# Mutations at an antibody interface with a Trm112p-like protein

The site on the Trm112p-like protein from Pirellulaceae posed a problem of mixed chemistry. A helix near the N-terminus and the neighbouring loops presented aliphatic side chains among charged groups and exposed backbone. A binder had to cover the nonpolar surface while compensating any polar groups that it removed from water.

Target sequence: MLDQKLISLLRCPIDGTPLKEADSSIIDRVNQAIAAGSLRDRHDQKISRPVDGGLANQSQTRIYPIREGIPSLVADEAIDL

Starting antibody Fv: VH: QVQLVQSGAEVKKPGSSVKVSCKASGGSIRGYLISWVRQAPGQGLEWMGWIVPIYDLENYAQKFQGRVIITADESSNTAYMELNSLKSEDTAVYYCAKRRFFFKKKKEKEEPLYKPIWGQGTMVTVSS VL: DIVLTQTPLSLPVSLGDQASISCRSSQSLLDSYGNTDLHWYLQKPGQSPKLLIYKVSNRASGVPDRFSGSGSGTDFTLKISRVEAEDLGVYFCSQIGEGLEITFGAGTKLELK

In silico complex, binder last:
């Protein structure tokens, strides 16, 4: 998990909107999809590692996964909702 | 176990520039916020700016805006601070310091966010 | 910009004395998350600063309980209930702003009379 002040400085690399932590219910759905083998990143690569959380863009159309407390802010690693 | 090793002392003339390096060993700089802080002889601490290399995100103190450039090279695991247009009042020990900006676990205490690891310091002397 | 004003700048003491150091901010340090990022450090000669107290009143690991921090808004205090020789040095308050910018107080030198 990130420091709240640092989160306030982060922007979605695709649409430039502010990021905020995703709700646990969204994270549970993402992890269920990962366990079922049905989730792919934006490069069509299978996502096989569960996430500890995520940062959602303002429209909540993308989640940037958090693993070991650090979010990946790489556009190709975003999870479309 | 992670250490920060800074480049050696420098003597500079007014109007020139200095670039101080700060190399991390025992861990990557990607997961850290790296600050540059200076201390003139007999004076207090003065924050210059920071970089978060993983996000290529930086911020500078207003006093140094336009004169300082902070960068990081992840391949060499080294952060840099360049100070331009040097004056005698820039004579100081320059420190890099790194700290975490994240919690590994949800209930981890916040102390590591405020407890940086400091480099040994680099004396920069600006004189005619 | 936030200015931190420490008083006194020099604090002569005898061992065993109680010591009190003030840090006053030009603006409230209560942030939009309900936190106060006001911290205290001790710098001994030839050493880097060491964390004593974070977020006003939380002692860092390994810091003796003779150190305590208090305050809110703009006024903050570090107290040492019984000064020991290892406590001598320069004490700094520090704050972290909403953009993670850092401000230090000028320091208070705790020294023997």
């Amino acid at each position: 998990m990130l420091d709240q002040k640092l989160i306030s400085l982060l922007r979605c690399p695709i649409d430039g909107t502010p990021l905020k932590e995703a709700d646990s219910s969204i994270i549970d759905r993402v992890n269920q999809a990962i366990a079922a083998g049905s989730l792919r990143d934006r490069h069509d690569q299978k996502i096989s590692r569960p996430v500890d959380g995520g940062l959602a863009n303002q429209s909540q159309t993308r989640i940037y996964p958090i693993r070991e407390g650090i979010p990946s802010l790489v556009a190709d690693e975003a999870i479309d909702l | 176990q992670v250490q920060l090793v800074q480049s050696g002392a420098e003597v500079k003339k007014p109007g020139s520039s200095v670039k101080v390096s700060c190399k991390a060993s025992g861990g990557s700089i990607r997961g850290y916020l790296i600050s540059w802080v200076r201390q003139a002889p007999g004076q207090g601490l003065e924050w210059m700016g920071w970089i978060v290399p993983i996000y290529d995100l930086e911020n500078y103190a207003q006093k140094f805006q336009g004169r300082v450039i902070i960068t990081a090279d992840e391949s060499s695991n080294t952060a840099y601070m360049e100070l331009n247009s040097l004056k005698s009042e820039d004579t100081a020990v320059y420190y890099c310091a790194k700290r975490r900006f994240f919690f590994k676990k949800k209930k981890e205490k916040e102390e590591p966010l405020y407890k940086p690891i400091w480099g040994q310091g680099t004396m920069v002397t600006v004189s005619s | 910009d936030i200015v931190l004003t420490q008083t006194p700048l020099s604090l002569p003491v005898s061992l065993g004395d109680q010591a009190s150091i003030s840090c006053r901010s030009s603006q409230s340090l209560l942030d939009s998350y309900g936190n106060t990022d006001l911290h205290w450090y001790l710098q001994k000669p030839g050493q880097s600063p060491k964390l004593l107290i974070y977020k006003v009143s939380n002692r860092a690991s390994g810091v003796p309980d003779r150190f305590s921090g208090s305050g809110s808004g703009t006024d903050f205090t570090l107290k040492i209930s019984r000064v020991e020789a290892e406590d001598l040095g320069v004490y700094f308050c520090s704050q972290i702003g909403e953009g993670l910018e850092i401000t230090f107080g000028a320091g208070t030198k705790l020294e023997l009379k």

All structures and effects on binding were computed by a model rather than measured. Binder residues are marked HC (heavy chain) or LC (light chain), and unmarked residues belong to the target. Numbering is sequential along each chain and follows no antibody scheme.

## HC G31N, HC Y55W and LC L100F

The first variant modelled combined HC G31N, HC Y55W and LC L100F, and it appeared to enhance binding over the starting design. In CDR-H1, HC Asn31 rested against Ile70, which glycine had only grazed. In CDR-H2, HC Trp55 kept the tyrosine's contacts with Leu10, Pro71 and Leu73 and its hydrogen bond to the Pro71 backbone, while also reaching Leu2 and Leu6. In CDR-L3, LC Phe100 retained Leu6 but exchanged Lys5 and Leu9 for Asp3.

Elsewhere, HC Trp50 gained Leu6 and HC Ile54 gained Ile70 and Ser72, although hydrogen bonds from the binder's backbone to Asp3 and Lys5 were lost. Broader nonpolar coverage plausibly outweighed these losses, but no mutation could be credited alone. The variant became the running best.

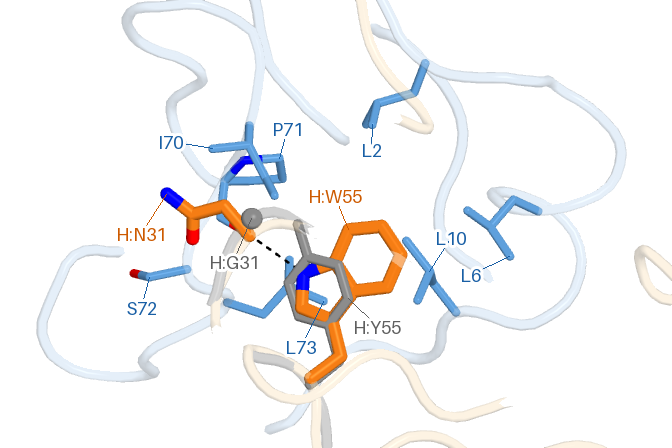
HC Y55W and HC G31N, with old side chains in gray, new ones in orange, and target Leu2, Leu6, Leu10, Ile70, Pro71, Ser72 and Leu73 in blue. Each close-up shows one of several predicted models, with close polar atoms joined by dashes; a bond that most other predictions lack is treated as absent in the text.

## HC F102Y

Predicted affinity for the HC F102Y variant went up. This CDR-H3 ring still lay against Gly69 and Ile70 and now also met Leu2. The hydroxyl may have suited the exposed backbone between these segments, although no new hydrogen bond appeared. The mutation was carried forward.

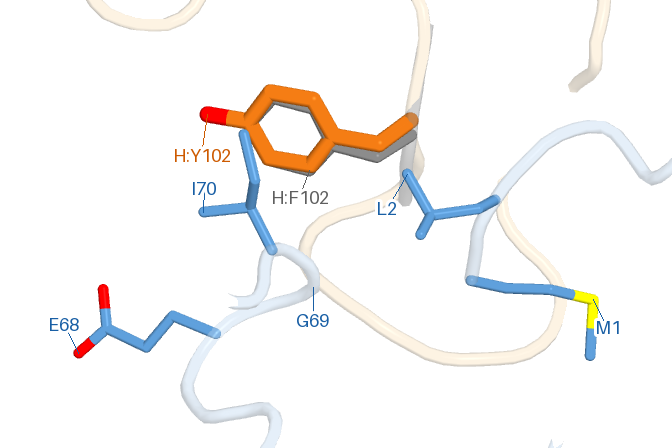
HC F102Y with target Met1, Leu2, Glu68, Gly69 and Ile70.

## HC N31Y, LC Y33D and LC F100P

According to the model, HC N31Y, LC Y33D and LC F100P together likely diminished binding greatly. The complex could not be placed reliably, leaving only the former contacts to interpret. The mutations added bulk beside Ile70, removed a CDR-L1 ring from Gln4 and Lys5, and replaced the ring over Asp3 and Leu6 with a backbone-constraining proline. Any of these could have contributed.

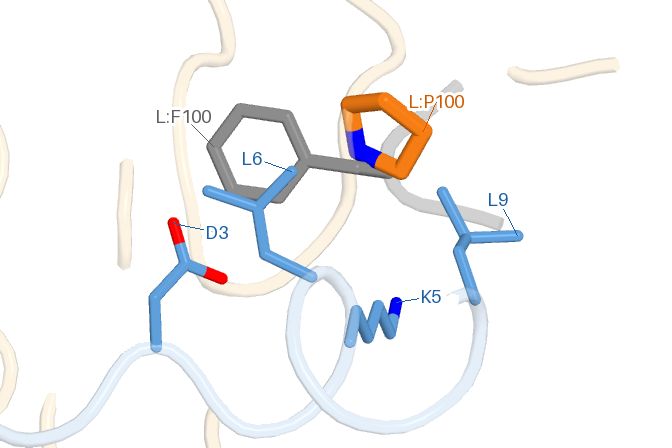
LC F100P with target Asp3, Lys5, Leu6 and Leu9.

## HC Y102L, HC F103I and LC D31N

The computed verdict on HC Y102L, HC F103I and LC D31N was much weaker binding. HC Leu102 kept the tyrosine's partners, whereas HC Ile103 held the backbone hydrogen bond to Met1 but no longer nestled against that residue. In CDR-L1, neutral LC Asn31 gave up a salt bridge to Lys5. HC Ile54 also lost Ile70, and HC Trp55 its hydrogen bond to Pro71, so the cost may have been spread across the interface.

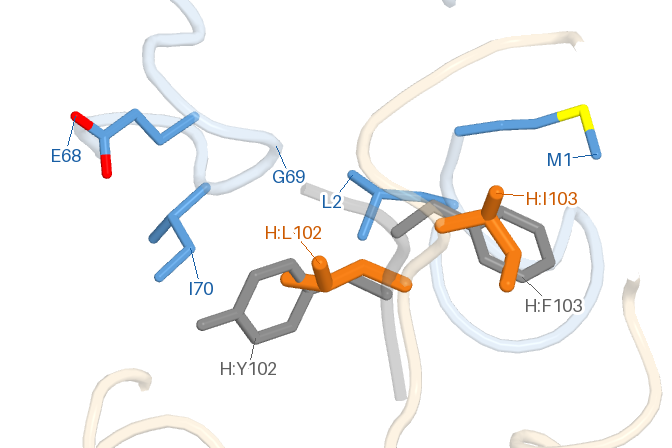
HC Y102L and HC F103I with target Met1, Leu2, Glu68, Gly69 and Ile70.

## HC F101Y, HC Y102S and LC G99P

Given HC F101Y, HC Y102S and LC G99P, the model expected severely diminished binding, and it offered no dependable pose. HC Phe101 had occupied a nonpolar patch formed by Leu2, Leu6 and Ile70, beside HC Tyr102, while LC Gly99 in CDR-L3 had skimmed Lys5 and Leu9. A hydroxyl in that patch or a stiffened light-chain loop might have been costly, but neither could be separated from the loss of the neighbouring ring.

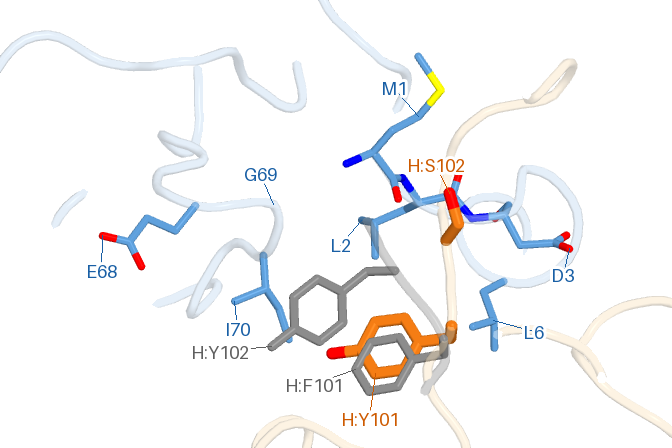
HC F101Y and HC Y102S, laid onto the earlier design's pose, with target Met1, Leu2, Asp3, Leu6, Glu68, Gly69 and Ile70.

## HC F103S

The HC F103S variant was predicted to perform on par with the running best and was not retained. Serine lost the ring's contact with Met1 but preserved the hydrogen bond between the backbones, suggesting that the ring had contributed little.

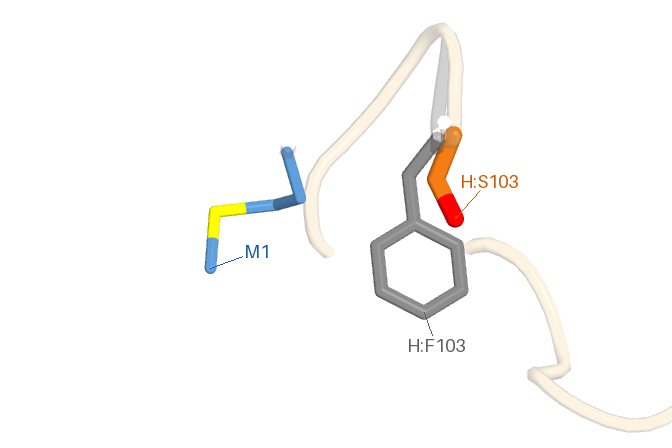
HC F103S with target Met1.

## HC F103K

When HC F103K was modelled, it appeared to enhance binding. Like phenylalanine, lysine lay along Met1 and kept the backbone hydrogen bond, so the contacts did not explain the gain. A long chain with a charged tip may have covered methionine while tolerating water better. The mutation joined the running best.

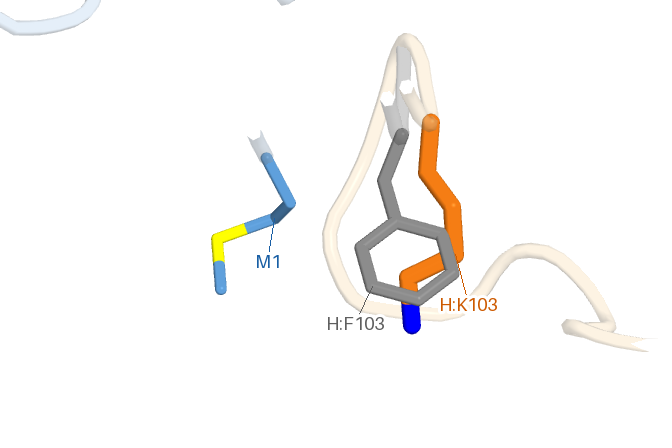
HC F103K with target Met1.

## LC G97N

Predicted affinity for the LC G97N variant stayed about the same. Asparagine, like glycine, only brushed Lys5 from this CDR-L3 position. The LC Ile96 backbone gained a hydrogen bond to Lys5, while HC Leu57 lost contact with Leu9. Glycine was kept.

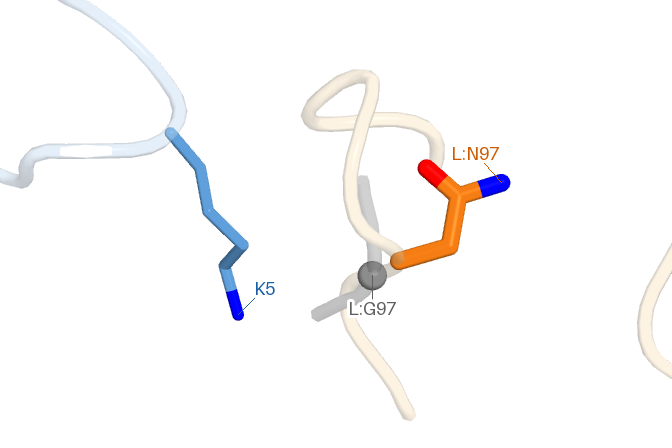
LC G97N with target Lys5.

## LC Y33F, LC D37K and LC G97D

The model indicated that LC Y33F, LC D37K and LC G97D likely weakened binding sharply. LC Phe33 lost the tyrosine's hold on Gln4 and Lys5. Also in CDR-L1, LC Lys37 paired with Asp3 where aspartate had paired with Lys5, and LC Asp97 remained marginal to Lys5. Disengagement from that lysine was a plausible cause, and the new salt bridge did not rescue the variant.

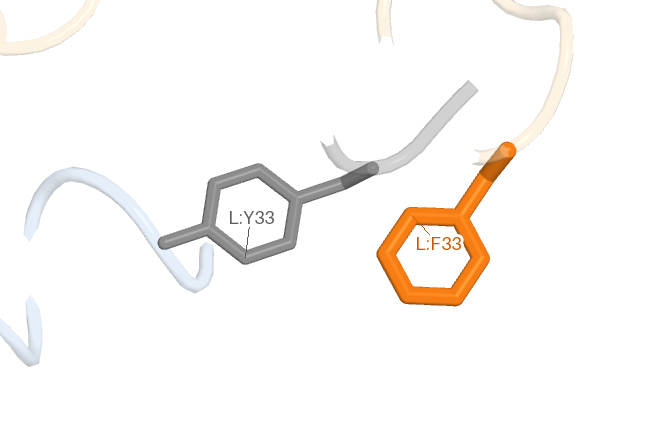
LC Y33F, with the old binder laid onto the new pose and no target residue near enough to draw.

## HC K104Y

For HC K104Y, the computed verdict was much poorer binding. Both side chains lay against Glu68 from CDR-H3, so the contacts alone gave no explanation. Lysine's positive charge probably complemented the carboxylate, even without a salt bridge, in a way that a neutral ring could not.

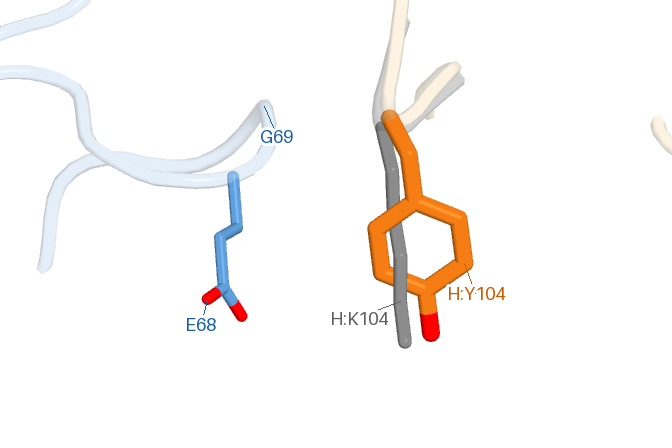
HC K104Y with target Glu68 and Gly69.

## HC L57P, HC Y102F and LC D37M

With HC L57P, HC Y102F and LC D37M, binding was expected to fall steeply, and no trustworthy arrangement emerged. Proline replaced the CDR-H2 leucine that had covered Leu9, phenylalanine reversed an earlier gain near Leu2, and methionine removed a charge that had paired with Lys5. Their separate costs remained unknown.

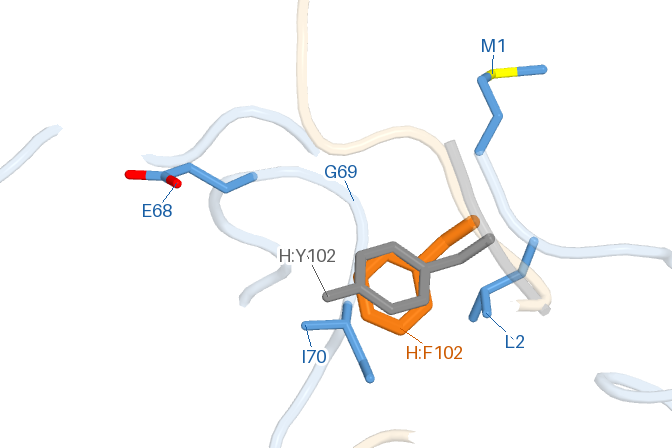
HC Y102F, laid onto the earlier design's pose, with target Met1, Leu2, Glu68, Gly69 and Ile70.

## LC I96V

In the prediction, the LC I96V variant performed about as well as the running best. Isoleucine had scarcely reached Lys5 from CDR-L3, whereas the backbone of the smaller valine hydrogen-bonded to it. That bond brought no evident benefit, and isoleucine stayed.

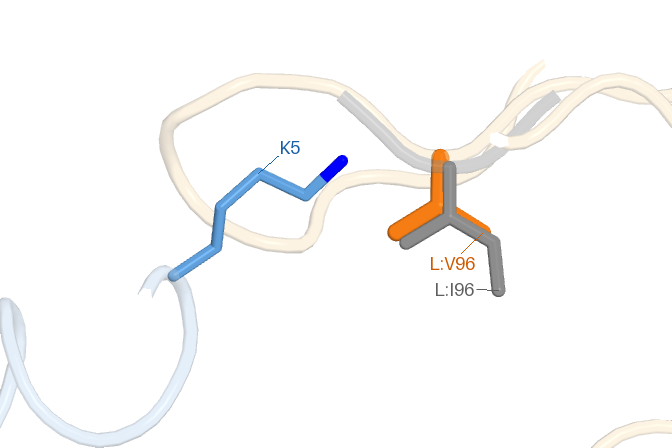
LC I96V with target Lys5.

## HC F101P, HC Y102F and LC G97A

Modelled together, HC F101P, HC Y102F and LC G97A appeared to impair binding severely. HC Pro101 made only glancing contact with Asp3, Leu6 and Ile70. HC Phe102 left Leu2 and Ile70 for Asp3, Leu6, Ile7 and Pro71, keeping Gly69, while LC Ala97 stayed at the fringe of Lys5. HC Lys103 lost its backbone bond to Met1, suggesting that CDR-H3 had rearranged, perhaps around the space vacated by HC Phe101.

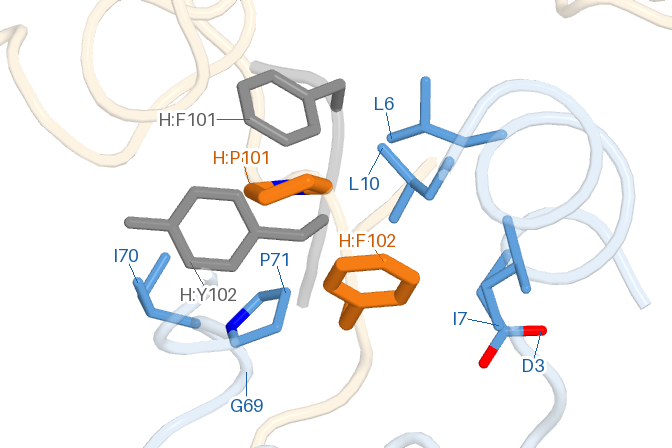
HC Y102F and HC F101P with target Asp3, Leu6, Ile7, Leu10, Gly69, Ile70 and Pro71.

## HC K106I

Predicted affinity for the HC K106I variant was essentially unchanged. Either side chain could lean on Met1 from CDR-H3, so the charge seemed dispensable here. A hydrogen bond from the LC Ile96 backbone to Lys5 appeared, and HC Leu57 parted from Leu9. The mutation was not adopted.

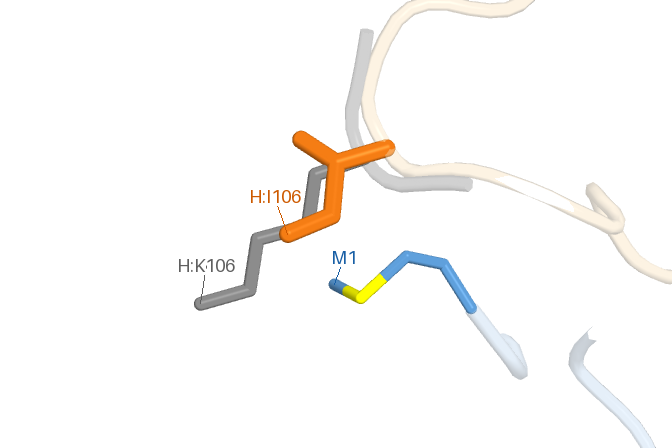
HC K106I with target Met1.

## HC Y102D

By the model's account, HC Y102D likely caused a large loss of binding. Aspartate gave up the ring's close fit against Leu2, Gly69 and Ile70, merely grazing Met1 and Gly69, and HC Lys104 lost Glu68. A carboxylate was probably ill suited to lie near backbone carbonyls and an acidic side chain.

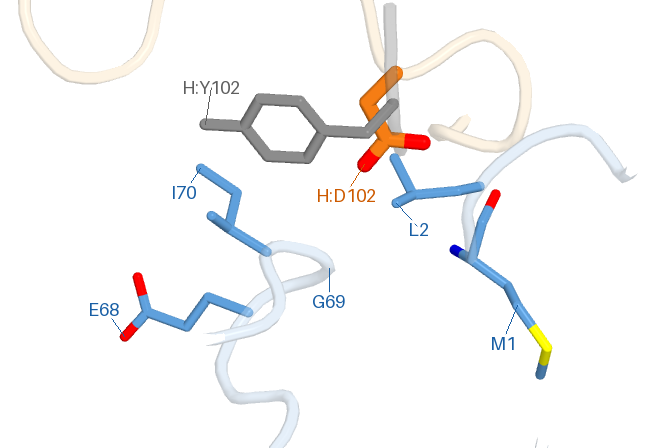
HC Y102D with target Met1, Leu2, Glu68, Gly69 and Ile70.

## HC Y102S

The computed verdict on HC Y102S alone was that binding held roughly steady. Serine lost Ile70, as did HC Ile54, but stayed against Leu2 and Gly69 and hydrogen-bonded to the backbones of Met1, Leu2 and Gly69. These bonds apparently compensated for the ring, so this mutation by itself did not explain the earlier decline with HC F101Y and LC G99P. Tyrosine was retained.

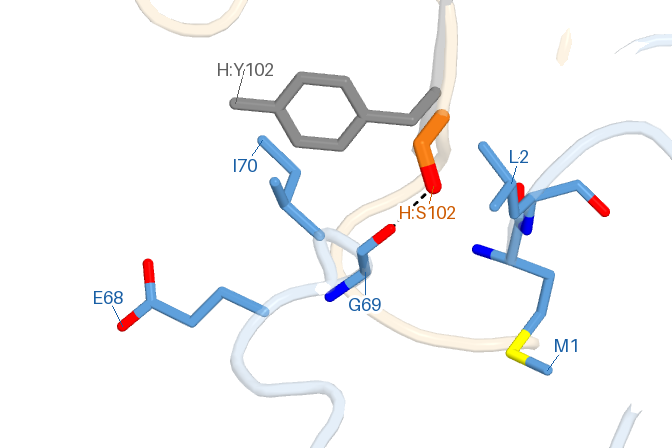
HC Y102S with target Met1, Leu2, Glu68, Gly69 and Ile70.

## LC D31L

Given LC D31L, the model expected largely unaltered binding. Leucine forfeited the salt bridge to Lys5 and hardly reached that residue. The bridge seemed expendable, possibly because LC Asp37 still supplied a countercharge. The running best remained as it was.

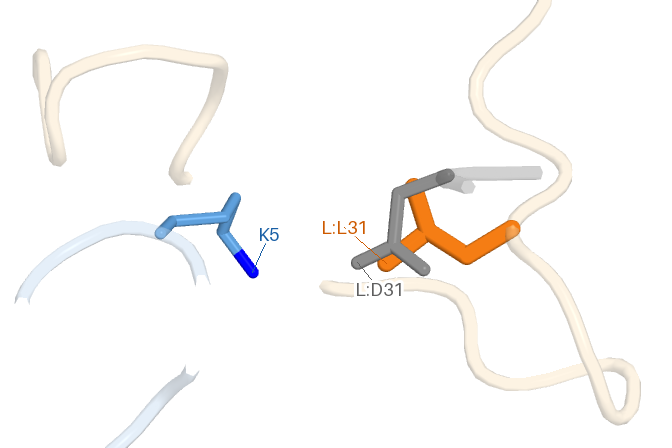
LC D31L with target Lys5.

## HC I54M, LC D37E and LC F100I

The variant bearing HC I54M, LC D37E and LC F100I was predicted to perform far worse than the running best. In CDR-H2, HC Met54 kept Ile70 but lost Ser72. LC Glu37 preserved both the Lys5 salt bridge and the proximity to like-charged Asp3. LC Ile100 kept Leu6 and traded Asp3 for Lys5, while HC Trp50 lost Leu6. A poorer fit may have outweighed new light-chain hydrogen bonds to Gln4 and Lys5, although these modest shifts did not readily explain so large a decline.

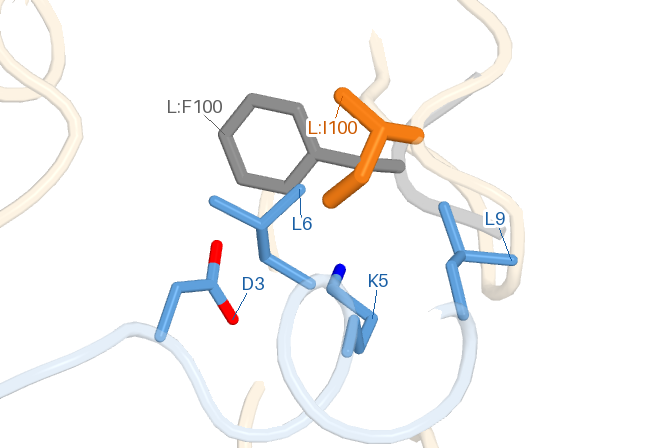
LC F100I with target Asp3, Lys5, Leu6 and Leu9.

## The resulting design

The best design overall carried HC G31N, HC Y55W, HC F102Y, HC F103K and LC L100F. It was predicted to bind far better than the starting Fv, and its interface was modelled with confidence.

Final sequence: VH: QVQLVQSGAEVKKPGSSVKVSCKASGGSIRNYLISWVRQAPGQGLEWMGWIVPIWDLENYAQKFQGRVIITADESSNTAYMELNSLKSEDTAVYYCAKRRFYKKKKKEKEEPLYKPIWGQGTMVTVSS VL: DIVLTQTPLSLPVSLGDQASISCRSSQSLLDSYGNTDLHWYLQKPGQSPKLLIYKVSNRASGVPDRFSGSGSGTDFTLKISRVEAEDLGVYFCSQIGEGFEITFGAGTKLELK

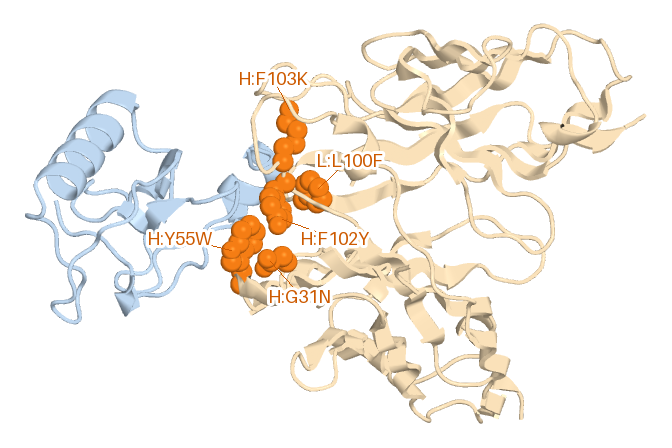
The final complex, with the target in pale blue, the binder in pale orange and side chains that differ from the start as orange spheres.

The predictions favored large nonpolar side chains over the target's leucines, Ile70 and Pro71. HC Trp55 and HC Phe101 were central to this cover, supported by HC Trp50, HC Ile54 and LC Phe100, although none was tested alone. HC position 102 was best served by a neutral, hydroxyl-bearing residue, either tyrosine or serine. Lysine was preferred at HC 103, whose backbone paired with Met1, and at HC 104 beside Glu68. Around Lys5, the favored designs kept LC Tyr33 and the acidic LC Asp37.

LC positions 31, 96 and 97 and HC position 106 each tolerated the substitution tried there alone. The clearest changes to avoid were aspartate at HC 102 and tyrosine at HC 104. The predictions also disfavored every variant that put proline into a contacting loop or replaced LC Asp37, though these changes always came with other mutations.